A minibinder for an HTH cro/C1-type domain-containing protein

How do you cover an oily patch of protein when there are charges along its edges? That was the problem posed by our target, an HTH cro/C1-type domain-containing protein. Its site set phenylalanines, methionines, prolines and a valine beside glutamates and an arginine, some on helices and some on loops.

Here is the target: MNMFNPPHPGEFIKEVFLEPYGISYRTVAAKLKVSPSTFQRLIKQQSNVTPEMALRLSKTLGRSPESWLIMQDNYNLWQAKQNLNIDEVEKLAIPV

And here is the starting binder, 81 residues long: MTKKEVIDAINAIIDAVFKELSKGVSPRMKELGENIKNLTKKLVKEFIENAKSPDPKAISQGLQIAPNGAAIYAQDVKDSQ

Computed backbone of the complex, before any changes:
């Protein structure tokens, strides 16, 4: 599925799980067992969800680990599409 | 159409889709759906407001954002059952 301008996982967490309830990022970082700075970088969209973080997020906030990884991949693919001149990239001719 | 009219039209579609997705779900799941709906509306509004003018391309692109939130929520509803 091609997504247009999908949210970064950090934005999703902030807007869906934190802002509606007034929950601080420090509270969530404690539950995740990561430093506040590690979690803050994710919320600020300055880091990617790794497989380890996806497992931690799944336990703490729900959703499957795969869903967190896919959300990150969709965001990264969208960003790459905005910055890459794909028209200069060539197909490989493969003998059939 | 003005930017506001475009946003209102897309938000009406978002409201209808999320209403359908929330039929028969738990109160907790409905609350989750409301938060995802609000994020979806925020992203649409930000995209349209940053467009240079409300043209057919901007409207079409704003409509492509709405399915992102709906797909996310639909998967969560499916997983809860």
């Amino acid at each position: 599925m091609n997504m247009f301008n999908p949210p970064h996982p950090g934005e999703f967490i902030k807007e869906v799980f934190l802002e509606p309830y007034g929950i601080s990022y420090r509270t969530v970082a404690a539950k995740l067992k990561v430093s506040p700075s590690t979690f803050q970088r994710l919320i600020k969209q300055q880091s990617n969800v790794t497989p380890e973080m996806a497992l931690r997020l799944s336990k703490t906030l729900g959703r499957s680990p795969e869903s967190w990884l896919i959300m990150q991949d969709n965001y990264n693919l969208w960003q790459a599409k905005q910055n890459l001149n794909i028209d200069e990239v060539e197909k490989l001719a493969i003998p059939v | 159409m003005t930017k506001k009219e475009v946003i209102d039209a897309i938000n009406a579609i978002i409201d209808a889709v999320f209403k359908e997705l929330s039929k028969g779900v738990s109160p907790r799941m409905k609350e989750l759906g409301e938060n995802i709906k609000n994020l979806t509306k925020k992203l649409v509004k930000e995209f349209i407001e940053n467009a240079k003018s409300p043209d057919p391309k901007a409207i079409s692109q704003g409509l492509q954002i709405a399915p992102n939130g709906a797909a996310i929520y639909a998967q969560d509803v499916k997983d809860s059952q």

Every structure and outcome I describe was computed, so the rankings reflect predicted interfaces rather than measured affinities.

The binder met the target with its second and third helices. Each mutant was made from, and compared with, the current lead, meaning the best design up to that point. At first, that was the starting binder.

1. Let us begin with N35→D and D76→E. Binder N35, on helix 2, lay against target V16 and P20 and hydrogen-bonded to Y21 and the V16 backbone. Binder D76, on helix 3, formed a salt bridge with target R63. Given these replacements, the mutant was expected to fall far short of the current lead in binding. No reliable pose emerged. Aspartate cannot donate a hydrogen bond as asparagine does, which may have mattered, but either replacement could have been responsible.

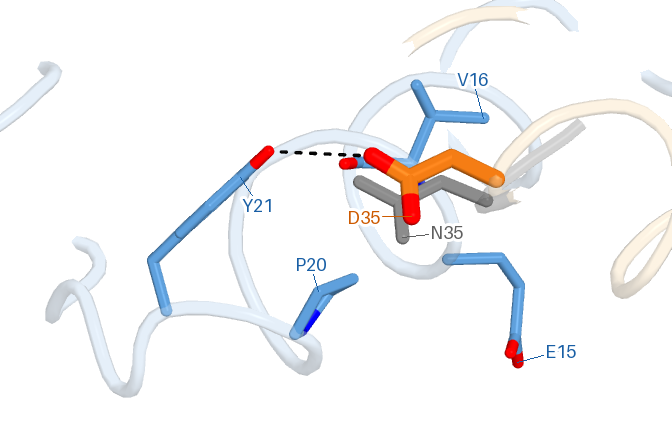
N35→D beside target E15, V16, P20 and Y21, with the old side chain gray, the new one orange and target residues blue. Only one of the repeated predictions is pictured each time, with dashes for its possible hydrogen bonds; a bond that most other predictions lack is treated as absent in the text.

2. Next, N35→R changed the same hydrogen-bonding asparagine, while D79→G changed a helix 3 residue with no steady partner. The predicted affinity trailed the current lead's by a wide margin. Yet arginine kept both hydrogen bonds and leaned on target Y21, while binder E31 lost its packing against that ring. Crowding was possible, as was glycine loosening the helix; the contacts did not settle it.

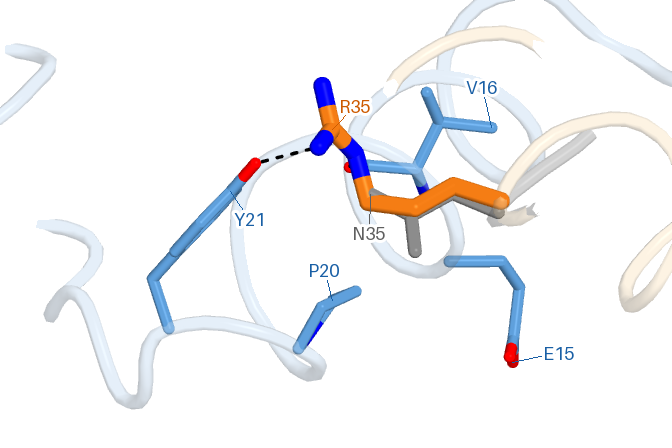
N35→R beside target E15, V16, P20 and Y21.

3. Q61→Y changed a helix 3 glutamine that rested on target F4. With this replacement, binding was predicted to be poorer. Tyrosine still rested on F4, so the contacts left the decline unexplained.

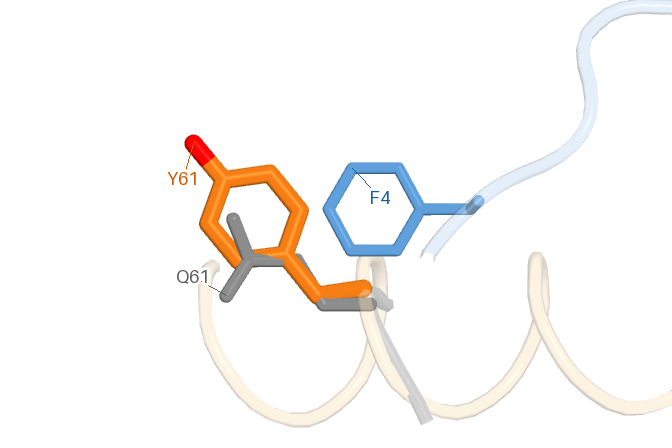
Q61→Y beside target F4.

4. Now take L32→W with Q61→L. Binder L32, on helix 2, touched target F17, and binder Q61 touched target F4. This binder was modelled as a far weaker hit than the current lead. It could not be placed on the target with confidence. Tryptophan may have been too bulky, though neither replacement was tested alone.

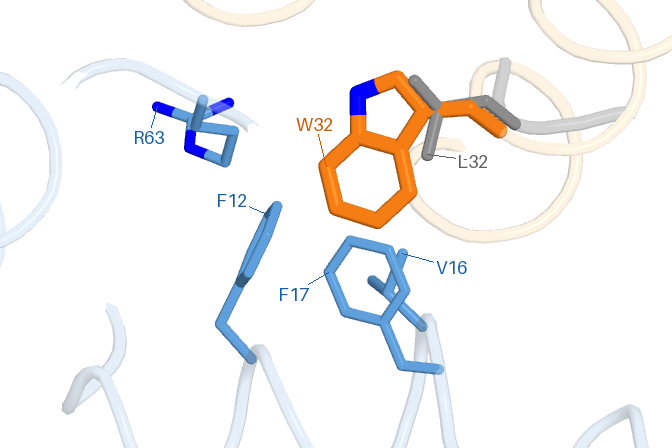
L32→W, laid onto the earlier design's pose, beside target F12, V16, F17 and R63.

5. S53→P lay in a binder loop, where serine had no lasting contact with the target. My reading of the prediction was that it greatly weakened binding. There was no dependable pose to inspect. Proline restricts the backbone, so perhaps it disturbed the loop connecting the two binding helices.

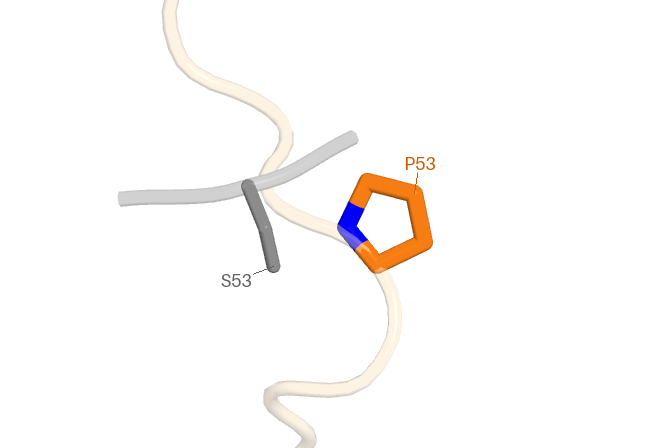
S53→P, laid onto the earlier design's pose, with no target residue near enough to draw.

6. I36→Y changed a helix 2 residue nestled against target F12 and V16. Given this replacement, the mutant was expected to fall short of the current lead. Tyrosine kept both neighbours, so I can only suggest that its larger ring and polar hydroxyl suited this oily spot less well.

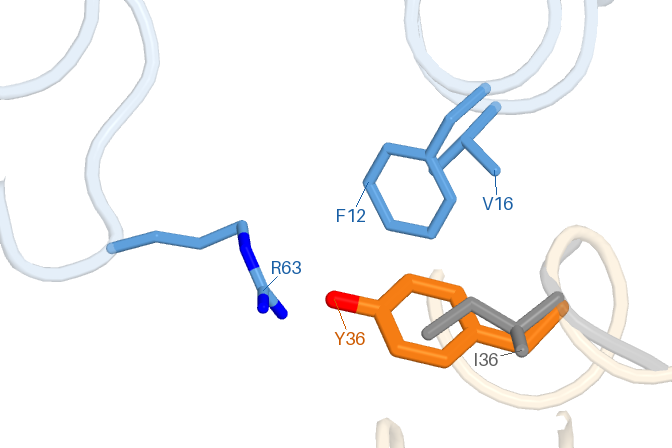
I36→Y beside target F12, V16 and R63.

7. N35→F changed the asparagine that bonded to target V16 and Y21, this time on its own. The computed affinity trailed that of the current lead. Phenylalanine covered target V16, P20 and Y21, and binder A71 gained contact with target M1, but both hydrogen bonds vanished. Extra packing apparently could not substitute for a small, well-fitted amide.

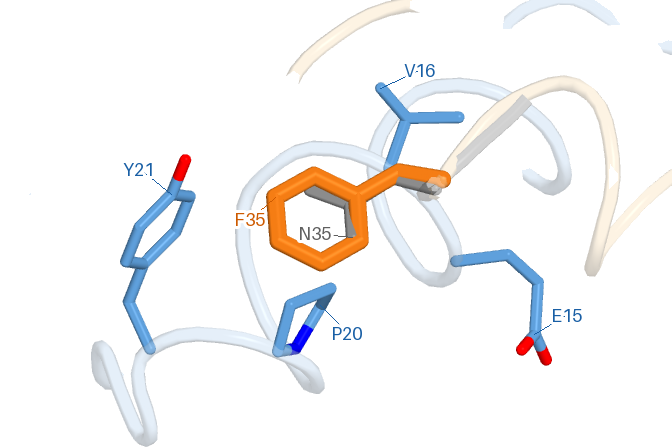
N35→F beside target E15, V16, P20 and Y21.

8. Q64→F replaced another helix 3 glutamine lying against target F4. With this change, binding was predicted to be far poorer. No trustworthy pose was found, leaving the cause unclear. As at position 61, offering F4 an aromatic partner did not help.

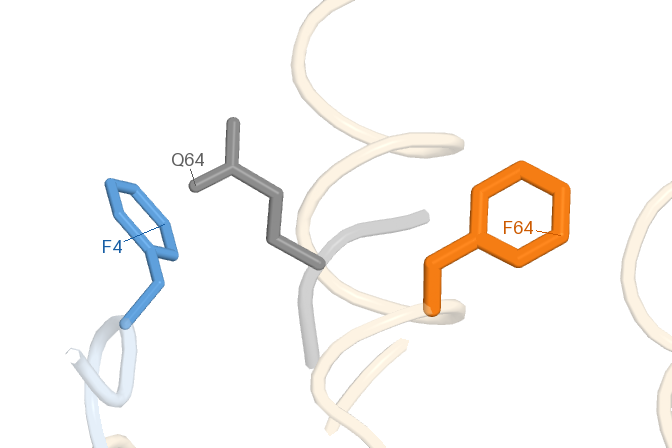
Q64→F, laid onto the earlier design's pose, beside target F4.

9. What about D76→H, at the aspartate paired with target R63? This binder was modelled as a hit comparable to the current lead, which stayed in place. Histidine hydrogen-bonded to R63 and lay against it. Binder D79 and the backbone of binder I72 also engaged R63, and I72 reached target P7. These contacts plausibly offset the lost salt bridge.

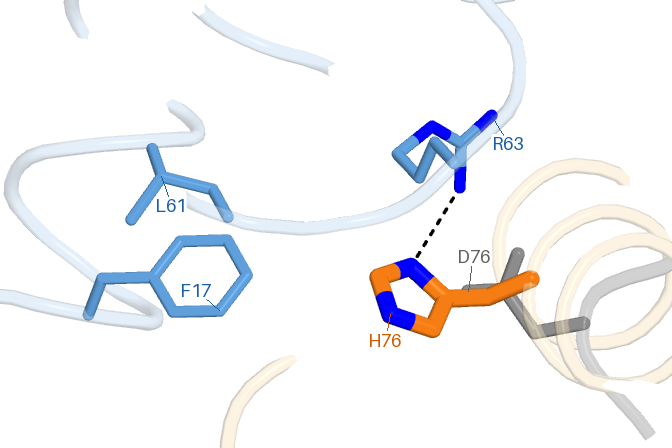
D76→H beside target F17, L61 and R63.

10. I36→K and L39→H came together on helix 2. The isoleucine had touched target F12 and V16, and the leucine target E11, F12 and E15. My guess from the modelling was that the pair greatly weakened binding. The complex had no convincing pose. Burying lysine's charge against nonpolar residues would be costly, but histidine may have shared the blame.

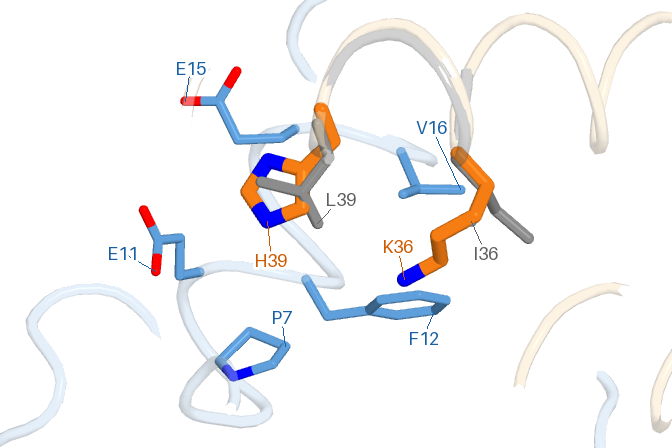
L39→H and I36→K, laid onto the earlier design's pose, beside target P7, E11, F12, E15 and V16.

11. I7→L sat on binder helix 1, where isoleucine had no regular target partner. Given this replacement, the mutant was expected to roughly equal the current lead. Leucine found no partner either, as one might expect of a conservative swap outside the interface. The starting binder remained the lead.

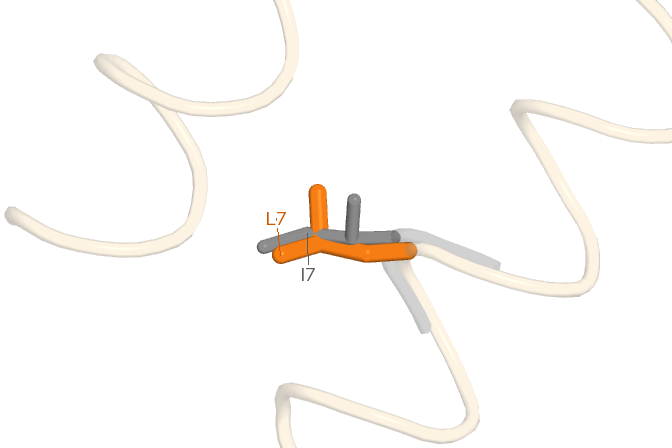
I7→L, with no target residue near enough to draw.

12. M1→P changed the binder's first residue, and A71→T a position on helix 3. Neither old residue had steadily touched the target. The predicted affinity exceeded that of the current lead, and both replacements were carried forward. Threonine reached target M1 and M3, while proline made no steady contact. Binder I72 gained target M71, and binder L43 lost target P7. Threonine's added reach offered a plausible explanation, but its effect was never isolated.

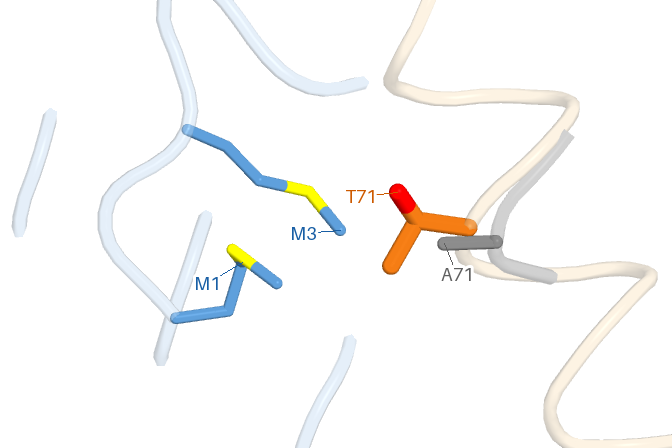
A71→T beside target M1 and M3.

13. L39→F changed a leucine that, in this new lead, touched target F12, E15 and V16. With the replacement, binding was predicted to be better, and this mutant became the current lead. Phenylalanine kept those neighbours and added target P7 and E11, so the broader ring probably filled the space more completely. An unfavorable approach between binder E46 and target E11 also disappeared in this model.

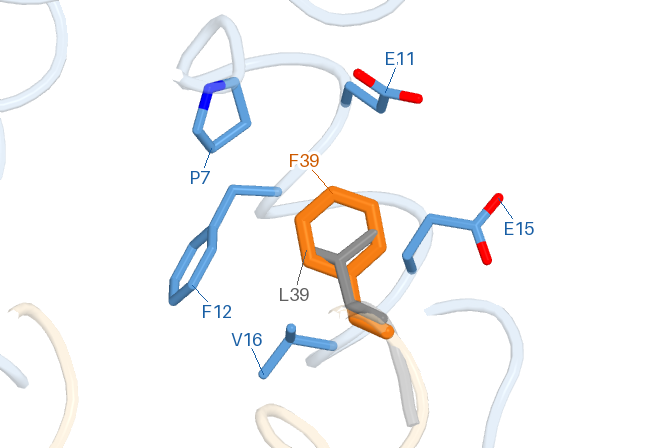
L39→F beside target P7, E11, F12, E15 and V16.

14. L32→F made the same swap at the leucine facing target F17. This binder was modelled as a weaker hit than the current lead. The ring touched target V16, F17 and R63, but binder I72 lost its packing against target M71, as did binder D76 against R63. Added bulk here seemed to disturb the fit of helix 3.

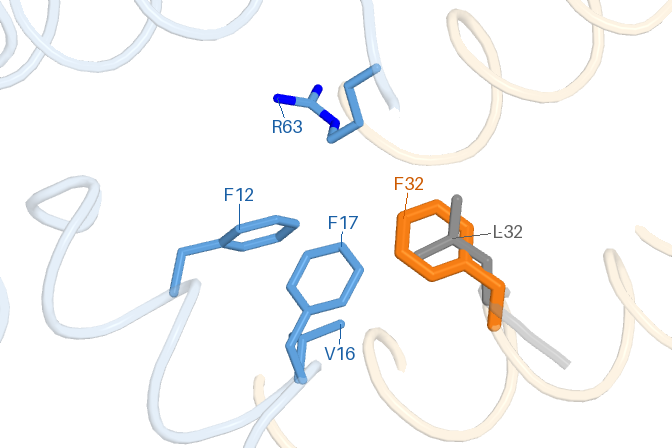
L32→F beside target F12, V16, F17 and R63.

15. P67→G changed a helix 3 proline with no steady target contact. I read the prediction as stronger binding, and this mutant became the current lead. Glycine made no steady contact either, so the contacts offered no explanation. Proline lacks the backbone hydrogen that a helix uses for bonding, and removing it may have eased strain.

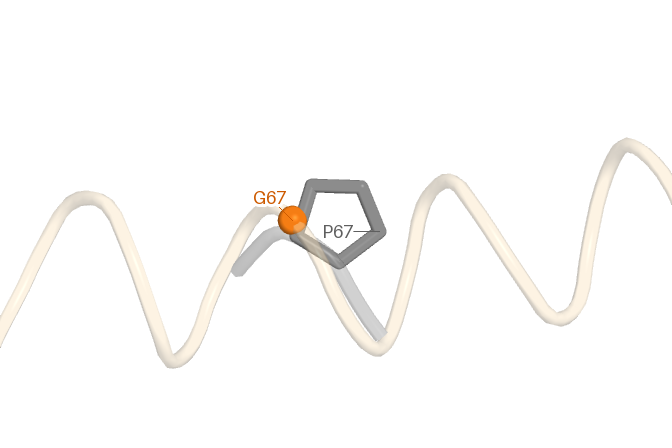
P67→G, with no target residue near enough to draw.

16. Consider E31→Y with F39→R, both on helix 2. Binder E31 lay against target Y21 and hydrogen-bonded to it, while binder F39 spanned target P7, E11, F12, E15 and V16. Given this pair, the mutant was expected to fall far short of the current lead. Tyrosine only grazed Y21. Arginine formed salt bridges with E11 and E15 but lost F12 and V16, and binder R28 gained a hydrogen bond to the backbone of target L61. The new polar contacts apparently could not repay the combined losses.

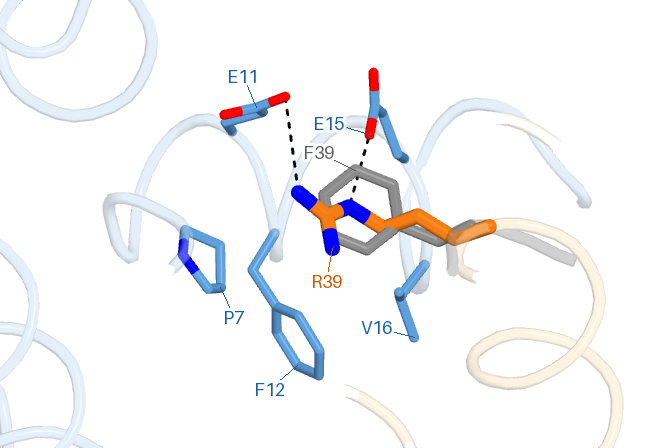
F39→R beside target P7, E11, F12, E15 and V16.

17. R28→L changed a helix 2 arginine that by now merely brushed target L61, and F39→Y changed that same broadly packed phenylalanine. The computed affinity about equalled that of the current lead, so neither was kept. Leucine had no steady partner. Tyrosine retained all the ring's neighbours and hydrogen-bonded to target E11, suggesting that a hydroxyl was tolerated while the aromatic packing survived.

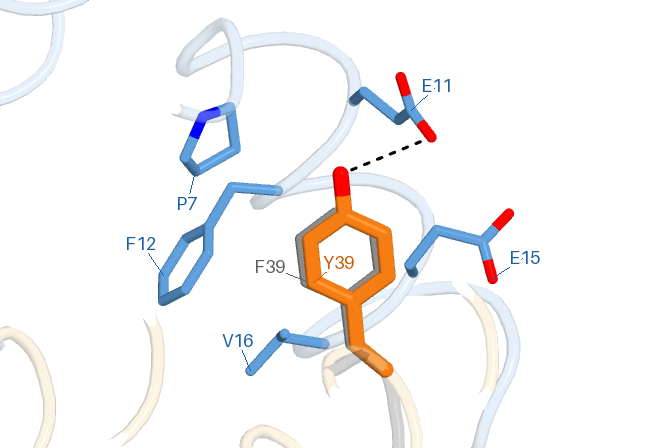
F39→Y beside target P7, E11, F12, E15 and V16.

18. I72→D changed a helix 3 isoleucine seated against target P7, F12 and M71. With this replacement, binding was predicted to be poorer. Aspartate kept F12 and formed a salt bridge with target R63, but gave up P7 and M71. Binder L43 picked up P7, while binder T71 lost target M3. The charge pair probably did not make up for the lost hydrophobic cover.

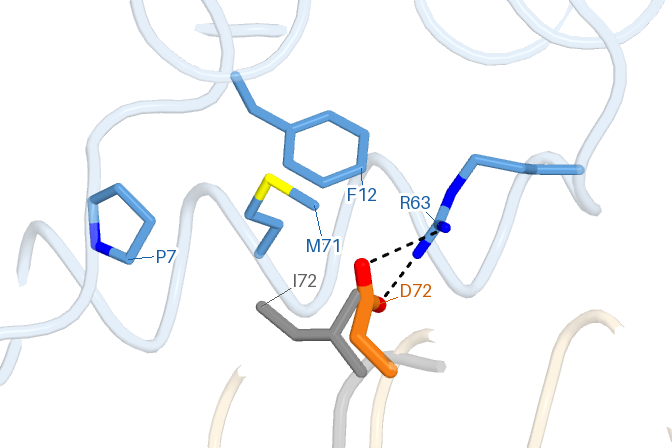
I72→D beside target P7, F12, R63 and M71.

The best design overall was therefore mutant 15, carrying M1→P, L39→F, P67→G and A71→T. It was predicted to bind far better than the starting binder, with a confidently modelled interface.

Here is its sequence: PTKKEVIDAINAIIDAVFKELSKGVSPRMKELGENIKNFTKKLVKEFIENAKSPDPKAISQGLQIAGNGATIYAQDVKDSQ

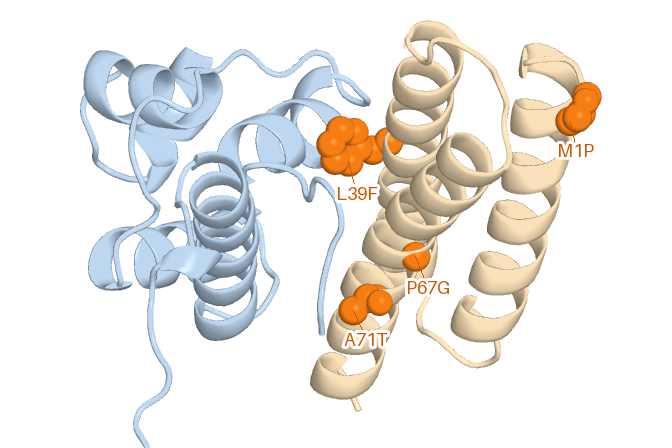
The whole final complex, with the target pale blue, the binder pale orange and side chains that differ from the start as orange spheres.

So what did this target want? The predictions favored a hydrophobic centre with carefully sized side chains. That meant leucine at binder position 32 against target F17, isoleucine at 36 against target F12 and V16, and isoleucine at 72 against target P7, F12 and M71. Position 39 did best with an aromatic ring reaching from target P7 to V16.

Around that centre, they favored polar partners. Binder N35 bonded to target V16 and Y21, binder E31 to target Y21, and binder K42 paired with target E15. Either aspartate or histidine at 76 served target R63. Binder F47, Q61, Q64, I65 and N68 gathered around target F4, with binder T71 beside target M1 and M3, and helix 3 fared better with glycine than proline at 67.

As for what to avoid, the predictions argued against the aromatic replacements tried at binder positions 32, 35, 36, 61 and 64, against proline at 53, and against trading central hydrophobic packing for a salt bridge.